The target was a bacterial nucleotidyltransferase domain-containing protein, with the sequence: MDECEKDSCRTSLKPELLSKLAHIASEHQDVWALYLFGSHAKGKATEQSDIDLGVLFNPTLNEEQVWSLRLQLADRFSTVGSPRQVDLVVMGEDLDLSFRILRQGIKLYVKNHDEVCSREATLASMYYDFKPFLDAYLRSVAKGFRAVG

The starting design was a helical minibinder of 75 residues: SPRIRRLLEEMIEAVENAPPDEVEAAVREAFEEYMRRNGGGSPIARRIFRLILSRFRAFDPEHVIEFLEELIEIA

In silico complex, binder last:
């Protein structure tokens, strides 16, 4: 709701650049969605600020296919994003980051609305299933003192 | 999840029954058996297992058992 007012668009990213990124994504059949998310909000909005992208792939791809597509896309996005560096993450690899991208990211490209919505719901569900275990782990790390054996 | 709960219970048994220098190996073996029994497991189970392994670096069996017991309450 409030993403348009949020000025991560300081956003020095021009609409033409966003369109080029979306177009690249659309040329790959196994790319289901592309998201922009921002380390920009962390005070790194300079000429050197990275462009942070998330990509949602066809969930039937194996790890080798994901790896190959990730490298291809990273290369193409980096060419278009120059001189800014482009950081590309694959949705689902880090559930906490993926959930944050789903909540706060901007969708640049969606191949099929219904399929993407269904997959996003699955990722959110996985995050909610995992979150309590992650929280328990973080509490355990905070207690960390028993490691002195 | 009953399957994850059972896995965690088996891991606690491994921690309690293995010689101290074999605890991590016993827990890893319990996870591998779970994966075989359940057709390769689930993405969530693998993520939970990685959290557990991260705590074994502490080499504090009491602390690891407390962590596993907390995970059981979640599962």
């Amino acid at each position: 709701m409030d993403e348009c007012e949020k000025d991560s668009c300081r956003t020095s990213l021009k609409p033409e650049l966003l369109s080029k990124l979306a177009h690249i994504a659309s040329e790959h059949q196994d790319v289901w969605a592309l998201y922009l998310f921002g380390s920009h909000a962390k005070g790194k909005a300079t000429e050197q600020s990275d462009i942070d992208l998330g990509v949602l792939f066809n969930p039937t791809l194996n790890e080798e296919q994901v790896w190959s597509l990730r490298l291809q896309l990273a290369d193409r996005f980096s060419t278009v994003g120059s001189p800014r560096q482009v950081d590309l993450v694959v949705m689902g690899e880090d559930l906490d980051l993926s959930f944050r991208i789903l909540r706060q990211g901007i969708k640049l490209y969606v191949k099929n609305h219904d399929e993407v919505c269904s997959r996003e719901a699955t990722l959110a569900s996985m995050y909610y299933d995992f979150k309590p275990f992650l929280d328990a782990y973080l509490r355990s790390v905070a207690k960390g003192f028993r490691a002195v054996g | 999840s009953p399957r994850i709960r059972r896995l965690l219970e088996e891991m606690i048994e491994a921690v309690e029954n293995a010689p101290p220098d074999e605890v991590e190996a016993a827990v890893r073996e319990a996870f591998e058996e779970y994966m075989r029994r359940n057709g390769g497991g689930s993405p969530i189970a693998r993520r939970i297992f990685r959290l557990i392994l991260s705590r074994f670096r502490a080499f504090d069996p009491e602390h690891v058992i407390e962590f596993l017991e907390e995970l059981i309450e979640i599962a």

The site was a mostly helical surface of the target. Its hydrophobic and aromatic residues included L95, M126, F130, F133, L134 and Y137, and its polar ones included E63, E93, D94, S140 and K143. All structures and outcomes were computed, and nothing was measured in a laboratory. Each candidate was made from the best design so far, called the working design, and compared with it. The starting design, which had no reliably predicted position on the target, first held that role.

## Candidate 1

L51E + L71R lowered predicted affinity. Both swaps replaced a leucine with a charged residue, in binder helices 3 and 4 respectively. The loss of hydrophobic surface may have mattered, but neither design was placed reliably enough for contacts to be compared.

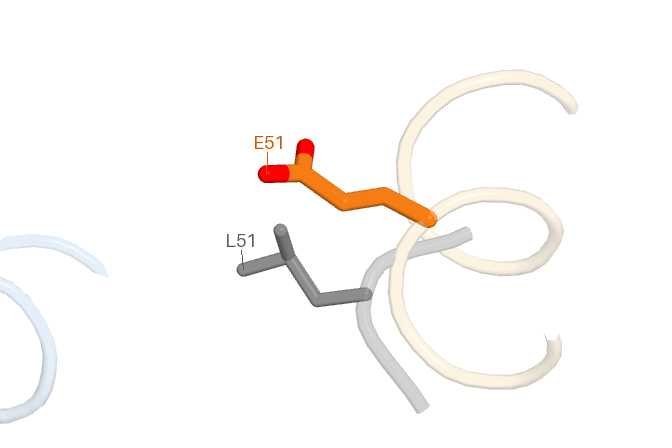
L51E, with the old binder laid onto the new pose, the old side chain gray and the new one orange; target residues, otherwise blue, are too distant to be drawn. Here and below, any dashes link polar atoms that lie close in one sampled model; only those that persist from model to model count as bonds in the text.

## Candidate 2

Predicted affinity was lower with R47Y + E70K. Helix 3 exchanged a positive charge for an aromatic ring, and a charge on helix 4 was reversed. The binding mode remained uncertain, so contacts offered no explanation.

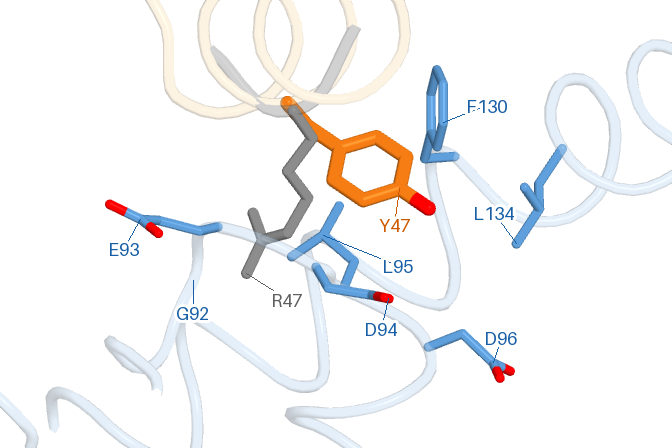
R47Y near target E93, D94, L95 and F130, with the old binder laid onto the new pose.

## Candidate 3

I48F + A58L gave lower predicted affinity than the working design. Both swaps added hydrophobic bulk to helix 3, which was not enough to settle the binder on the target.

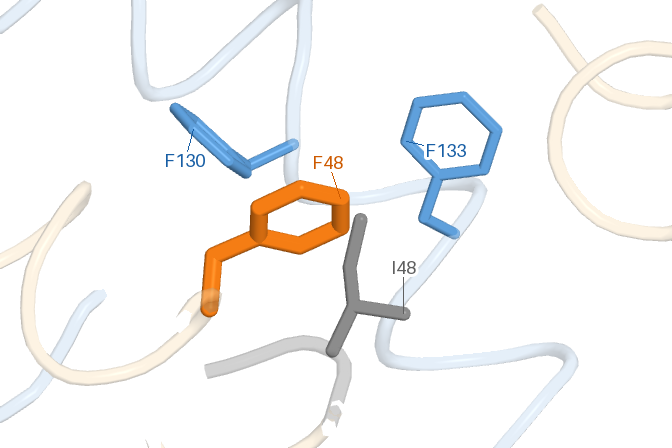
I48F beside target F130 and F133.

## Candidate 4

With L71H + I74V, predicted affinity fell. On helix 4, a leucine became a more polar histidine and an isoleucine lost a methyl group. There were no dependable contacts from which to judge either swap.

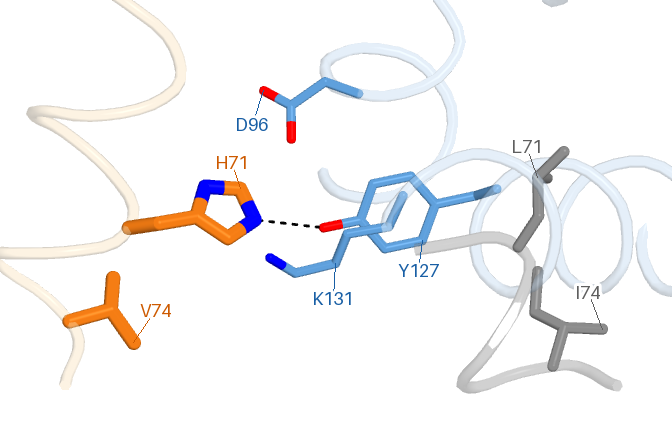
L71H + I74V near target D96, Y127 and K131, with the old binder superposed on the new pose.

## Candidate 5

F67I + E70Q reduced predicted affinity. Helix 4 lost an aromatic ring and a negative charge, but the complex was too poorly defined to show whether either loss mattered.

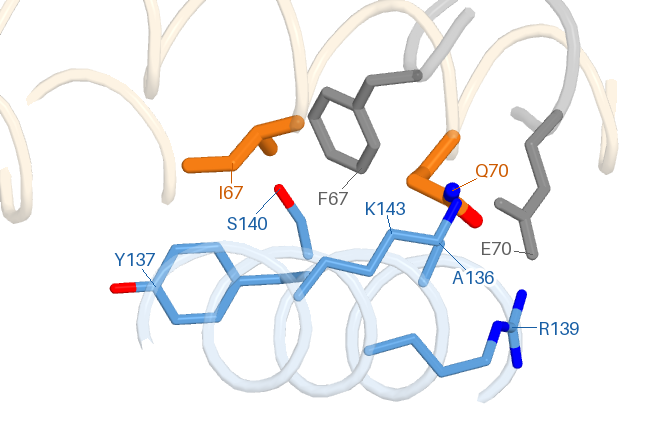
F67I + E70Q with target A136, Y137, R139, S140 and K143.

## Candidate 6

The pair I44Y + E70K came out lower in predicted affinity. It placed a larger, aromatic side chain on helix 3 and repeated the charge reversal of candidate 2. E70K may have been costly both times, but it was not tested alone and the placement stayed unresolved.

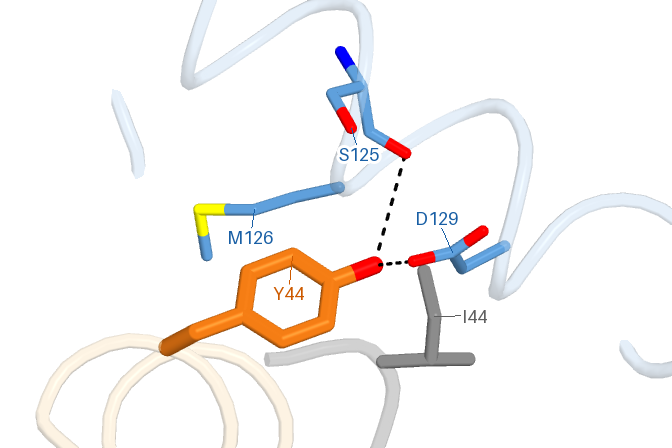
I44Y near target S125, M126 and D129, with the old binder laid onto the new pose.

## Candidate 7

Predicted affinity dropped with R55Y + F67S. Helix 3 gained an aromatic ring in place of a charge, while helix 4 traded a ring for a small polar group. No trustworthy interface emerged to account for the drop.

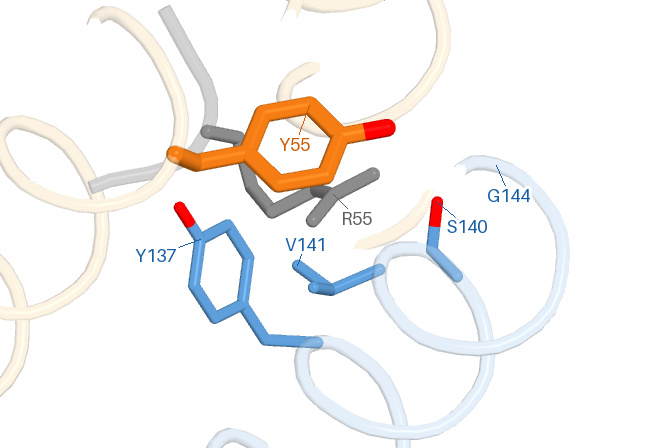
R55Y with target Y137, S140, V141 and G144.

## Candidate 8

R55N + E70P lowered predicted affinity. Asparagine is a poorer helix former than arginine, and proline lacks the backbone NH used in helical hydrogen bonds. Helices 3 and 4 may therefore have been destabilized, an inference from chemistry alone because the docking remained uncertain.

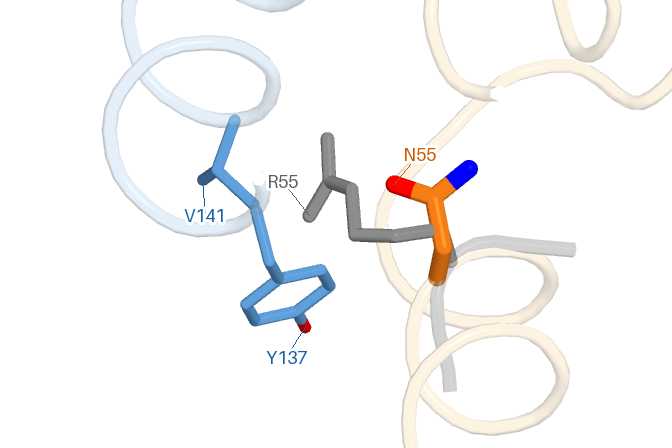
R55N near target Y137 and V141, with the old binder superposed on the new pose.

## Candidate 9

For L51Y + A75F, predicted affinity was lower. The swaps introduced aromatic rings on helix 3 and at the binder's C-terminus, yet produced no well-defined contacts to interpret.

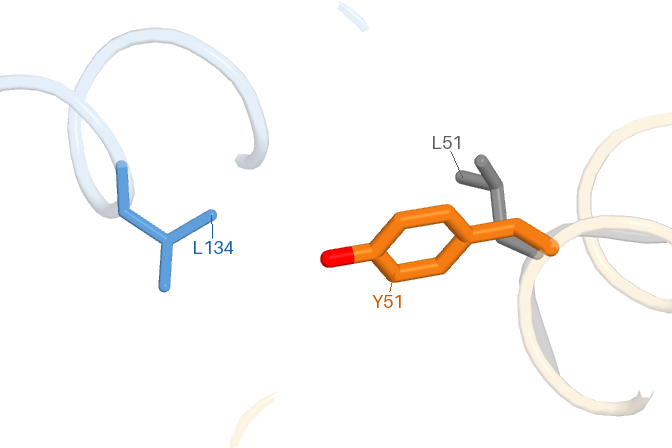
L51Y near target L134, with the old binder laid onto the new pose.

## Candidate 10

I48D + L51Y yielded lower predicted affinity. Two aliphatic residues about a turn apart on helix 3 became an acid and a tyrosine. This may have disrupted a hydrophobic face, although the binder's position was too doubtful to confirm it.

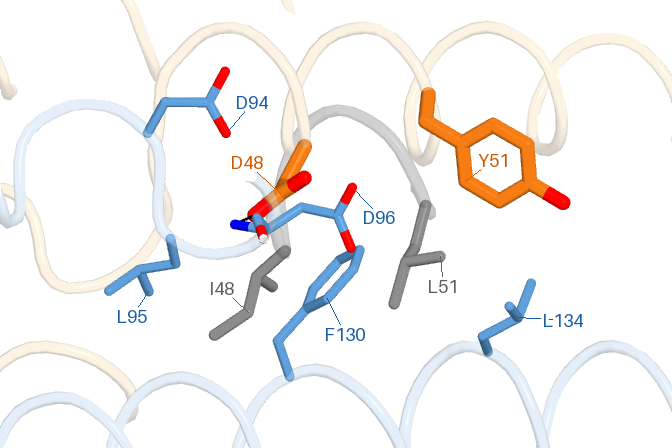
I48D + L51Y near target D94, L95, F130 and L134, with the old binder overlaid on the new pose.

## Candidate 11

Predicted affinity declined with R47G + L51F. Glycine can loosen a helix, and phenylalanine needs more room than leucine. Either change to helix 3 could have contributed, and no reliable contacts distinguished them.

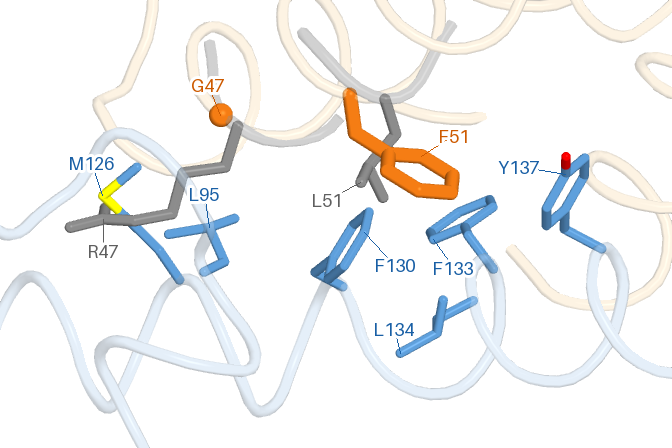
R47G + L51F near target L95, F130, F133 and Y137, with the old binder laid onto the new pose.

## Candidate 12

F67L + A75I resulted in lower predicted affinity. Both positions stayed hydrophobic, with less bulk on helix 4 and more at the C-terminus. The interface was still undefined, and the starting sequence remained the working design.

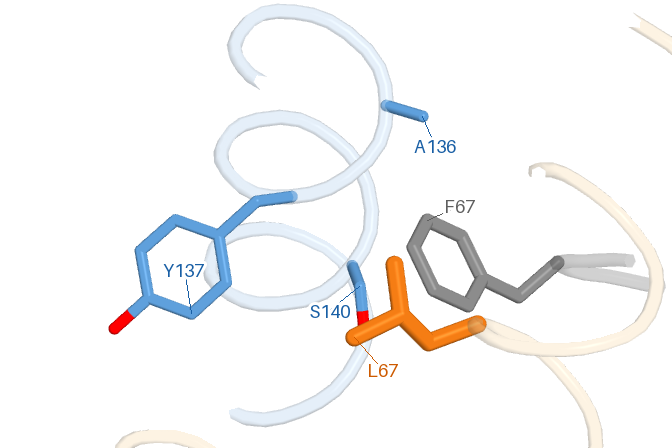
F67L with target A136, Y137 and S140.

## Candidate 13

L71M + I74V gave far higher predicted affinity, and this candidate became the working design. The previously unplaced binder now adopted a defined position. On helix 4, M71 lay against target F133, while V74 touched target P132 and F133.

Candidate 4 differed from this one only in having histidine at position 71, so methionine was clearly preferred over histidine there. Its flexible, nonpolar chain plausibly adapted better to the phenylalanine ring. Whether V74 was also needed was not established.

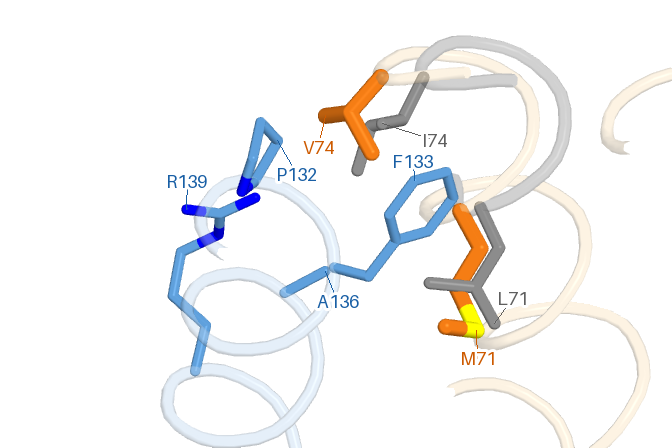
L71M + I74V with target P132, F133, A136 and R139.

## Candidate 14

E13A + P43V lowered predicted affinity and was not kept. Position 13, on helix 1, had no persistent target contact before or after the swap. On helix 3, V43 touched target M126 as the proline had, but binder R47 lost its packing against target L95. Replacing the rigid proline may have altered how this end of the helix sat, although a contribution from E13A could not be excluded.

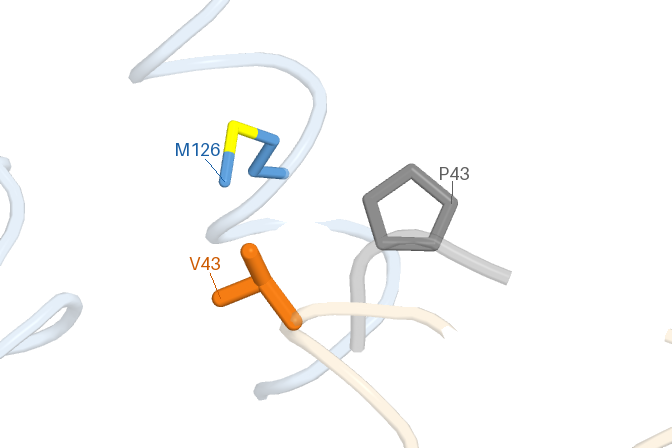
P43V beside target M126.

## Candidate 15

Predicted affinity was lower with I48V + A75M, leaving the working design unchanged. V48 retained the isoleucine's contacts with target F130 and F133, and M75 touched F133 as the alanine had. Binder V74, however, no longer reached F133. Shrinking one side chain and enlarging another around the same ring may have disturbed the fit.

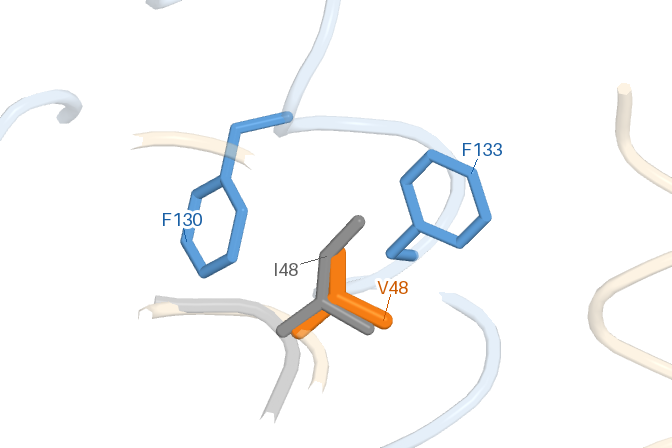
I48V with target F130 and F133.

## Candidate 16

With L51F + V74F, predicted affinity was far lower, and the swaps were discarded. In the working design, L51 nestled among target F130, F133 and Y137, and V74 rested on target P132 and F133. With phenylalanine at both positions, the binder could no longer be placed reliably. One or both rigid rings were probably too bulky for spaces that smaller aliphatic side chains had filled.

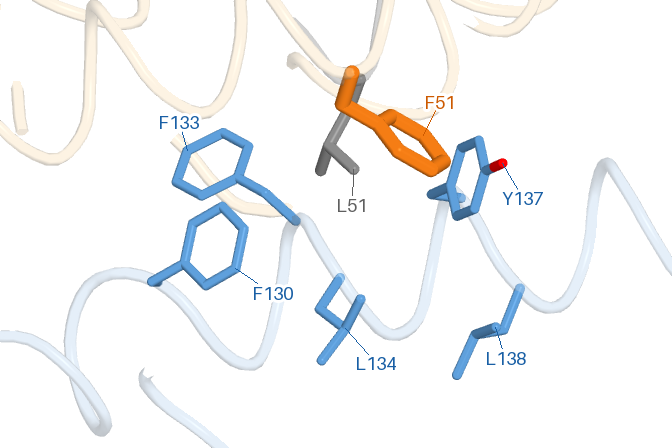
L51F near target F130, F133, L134 and Y137, with the candidate laid onto the earlier design's pose.

## Candidate 17

R47N + S54E raised predicted affinity, and both helix 3 swaps were carried forward. R47 had hydrogen-bonded to the backbone of target G92 and E93. N47 bonded instead to the backbone of E93 and L95, while staying in contact with target L95 and F130. S54 had only grazed target Y137, whereas the longer E54 lay against it and formed a hydrogen bond.

Salt bridges also appeared between binder R46 and target E63, and between binder R50 and target D94. The shorter asparagine may have let these neighbouring arginines approach the target's acidic groups, but its effect was not separated from that of S54E.

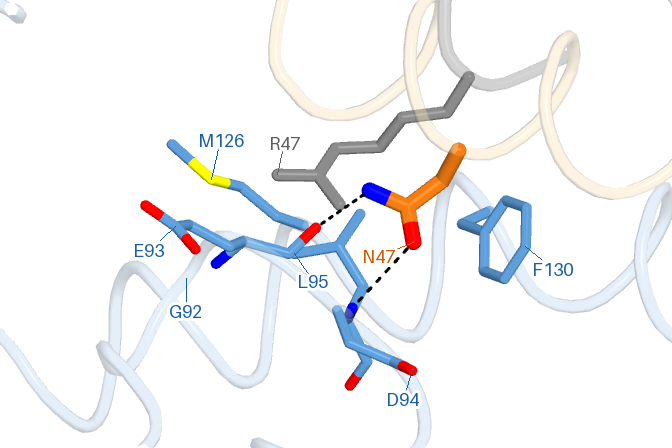
R47N with target G92, E93, D94, L95 and F130.

## Candidate 18

Predicted affinity was higher with G41R + F67I, which entered the working design. Position 41, in a binder loop, made no lasting target contact as either glycine or arginine. On helix 4, F67 had touched target A136, Y137 and S140, and the smaller I67 kept Y137 and S140.

The binder also shifted on the target. Its I44 reached target F133, and its M71 reached target Y137. In exchange, binder E54 lost its packing against Y137, and binder R55 lost its hydrogen bonds to target S140. The added hydrophobic packing may have outweighed these losses. F67I could not be credited alone, and it had accompanied lower predicted affinity in candidate 5, with a different partner swap and background.

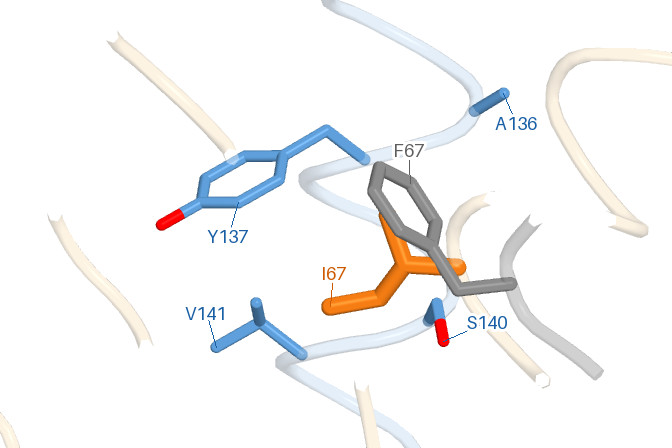
F67I with target A136, Y137, S140 and V141.

## Candidate 19

I44V + R55T left predicted affinity about the same and was not adopted. Both helix 3 side chains became shorter. I44 had contacted target D129, F130 and F133, whereas V44 reached only F130. T55 still touched target Y137, but lacked the arginine's hydrogen bond to it and its contact with target V141.

Elsewhere, binder L8 met target F133 and binder P43 met target L95. Binder R50 exchanged its salt bridge with target D94 for a hydrogen bond to the backbone of target E93. These gains may have roughly balanced the losses.

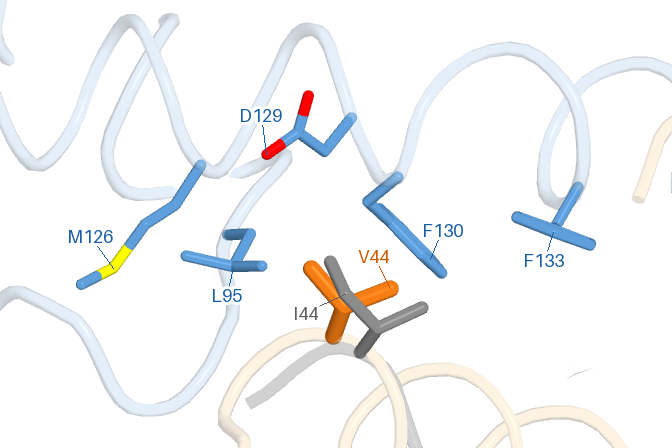
I44V with target L95, M126, D129, F130 and F133.

## The final design

Candidate 18 was the best design overall, with far higher predicted affinity than the start and a confidently modelled interface. It carried G41R + R47N + S54E + F67I + L71M + I74V, giving the sequence: SPRIRRLLEEMIEAVENAPPDEVEAAVREAFEEYMRRNGGRSPIARNIFRLILERFRAFDPEHVIEILEEMIEVA

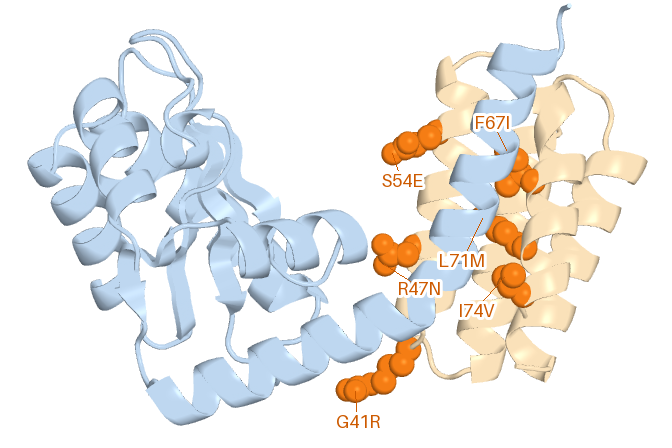
The whole final complex, with the target pale blue, the binder pale orange and the side chains that differ from the start as orange spheres.

The predictions favored a binder that covered the target's aromatic F130, F133 and Y137 with nonaromatic hydrophobic side chains, mainly from helices 3 and 4. Target F133 was surrounded by binder I4, I44, I48, M71, V74 and A75. Binder L51 spanned target F130, L134 and Y137, while I67 and M71 also met Y137, and P43 covered target M126. The largest predicted gain came from methionine at 71 together with valine at 74.

Around this core, the predictions favored complementary polar groups. Binder N47 supplied a short amide for the backbone of target E93 and L95, and binder R55 hydrogen-bonded to target Y137, although that bond appeared dispensable. Binder R46, R50 and E70 formed salt bridges with target E63, D94 and K143, respectively. R41 and E54 were retained but had no steady target contact in the final model.

The predictions argued against aromatic or acidic residues at binder position 51, especially phenylalanine at both 51 and 74. They also disfavored histidine or arginine at 71, and replacement of I48, E70 or the small A75. Because the swaps came in pairs, most of these cautions applied to combinations and were only suggestive for single residues.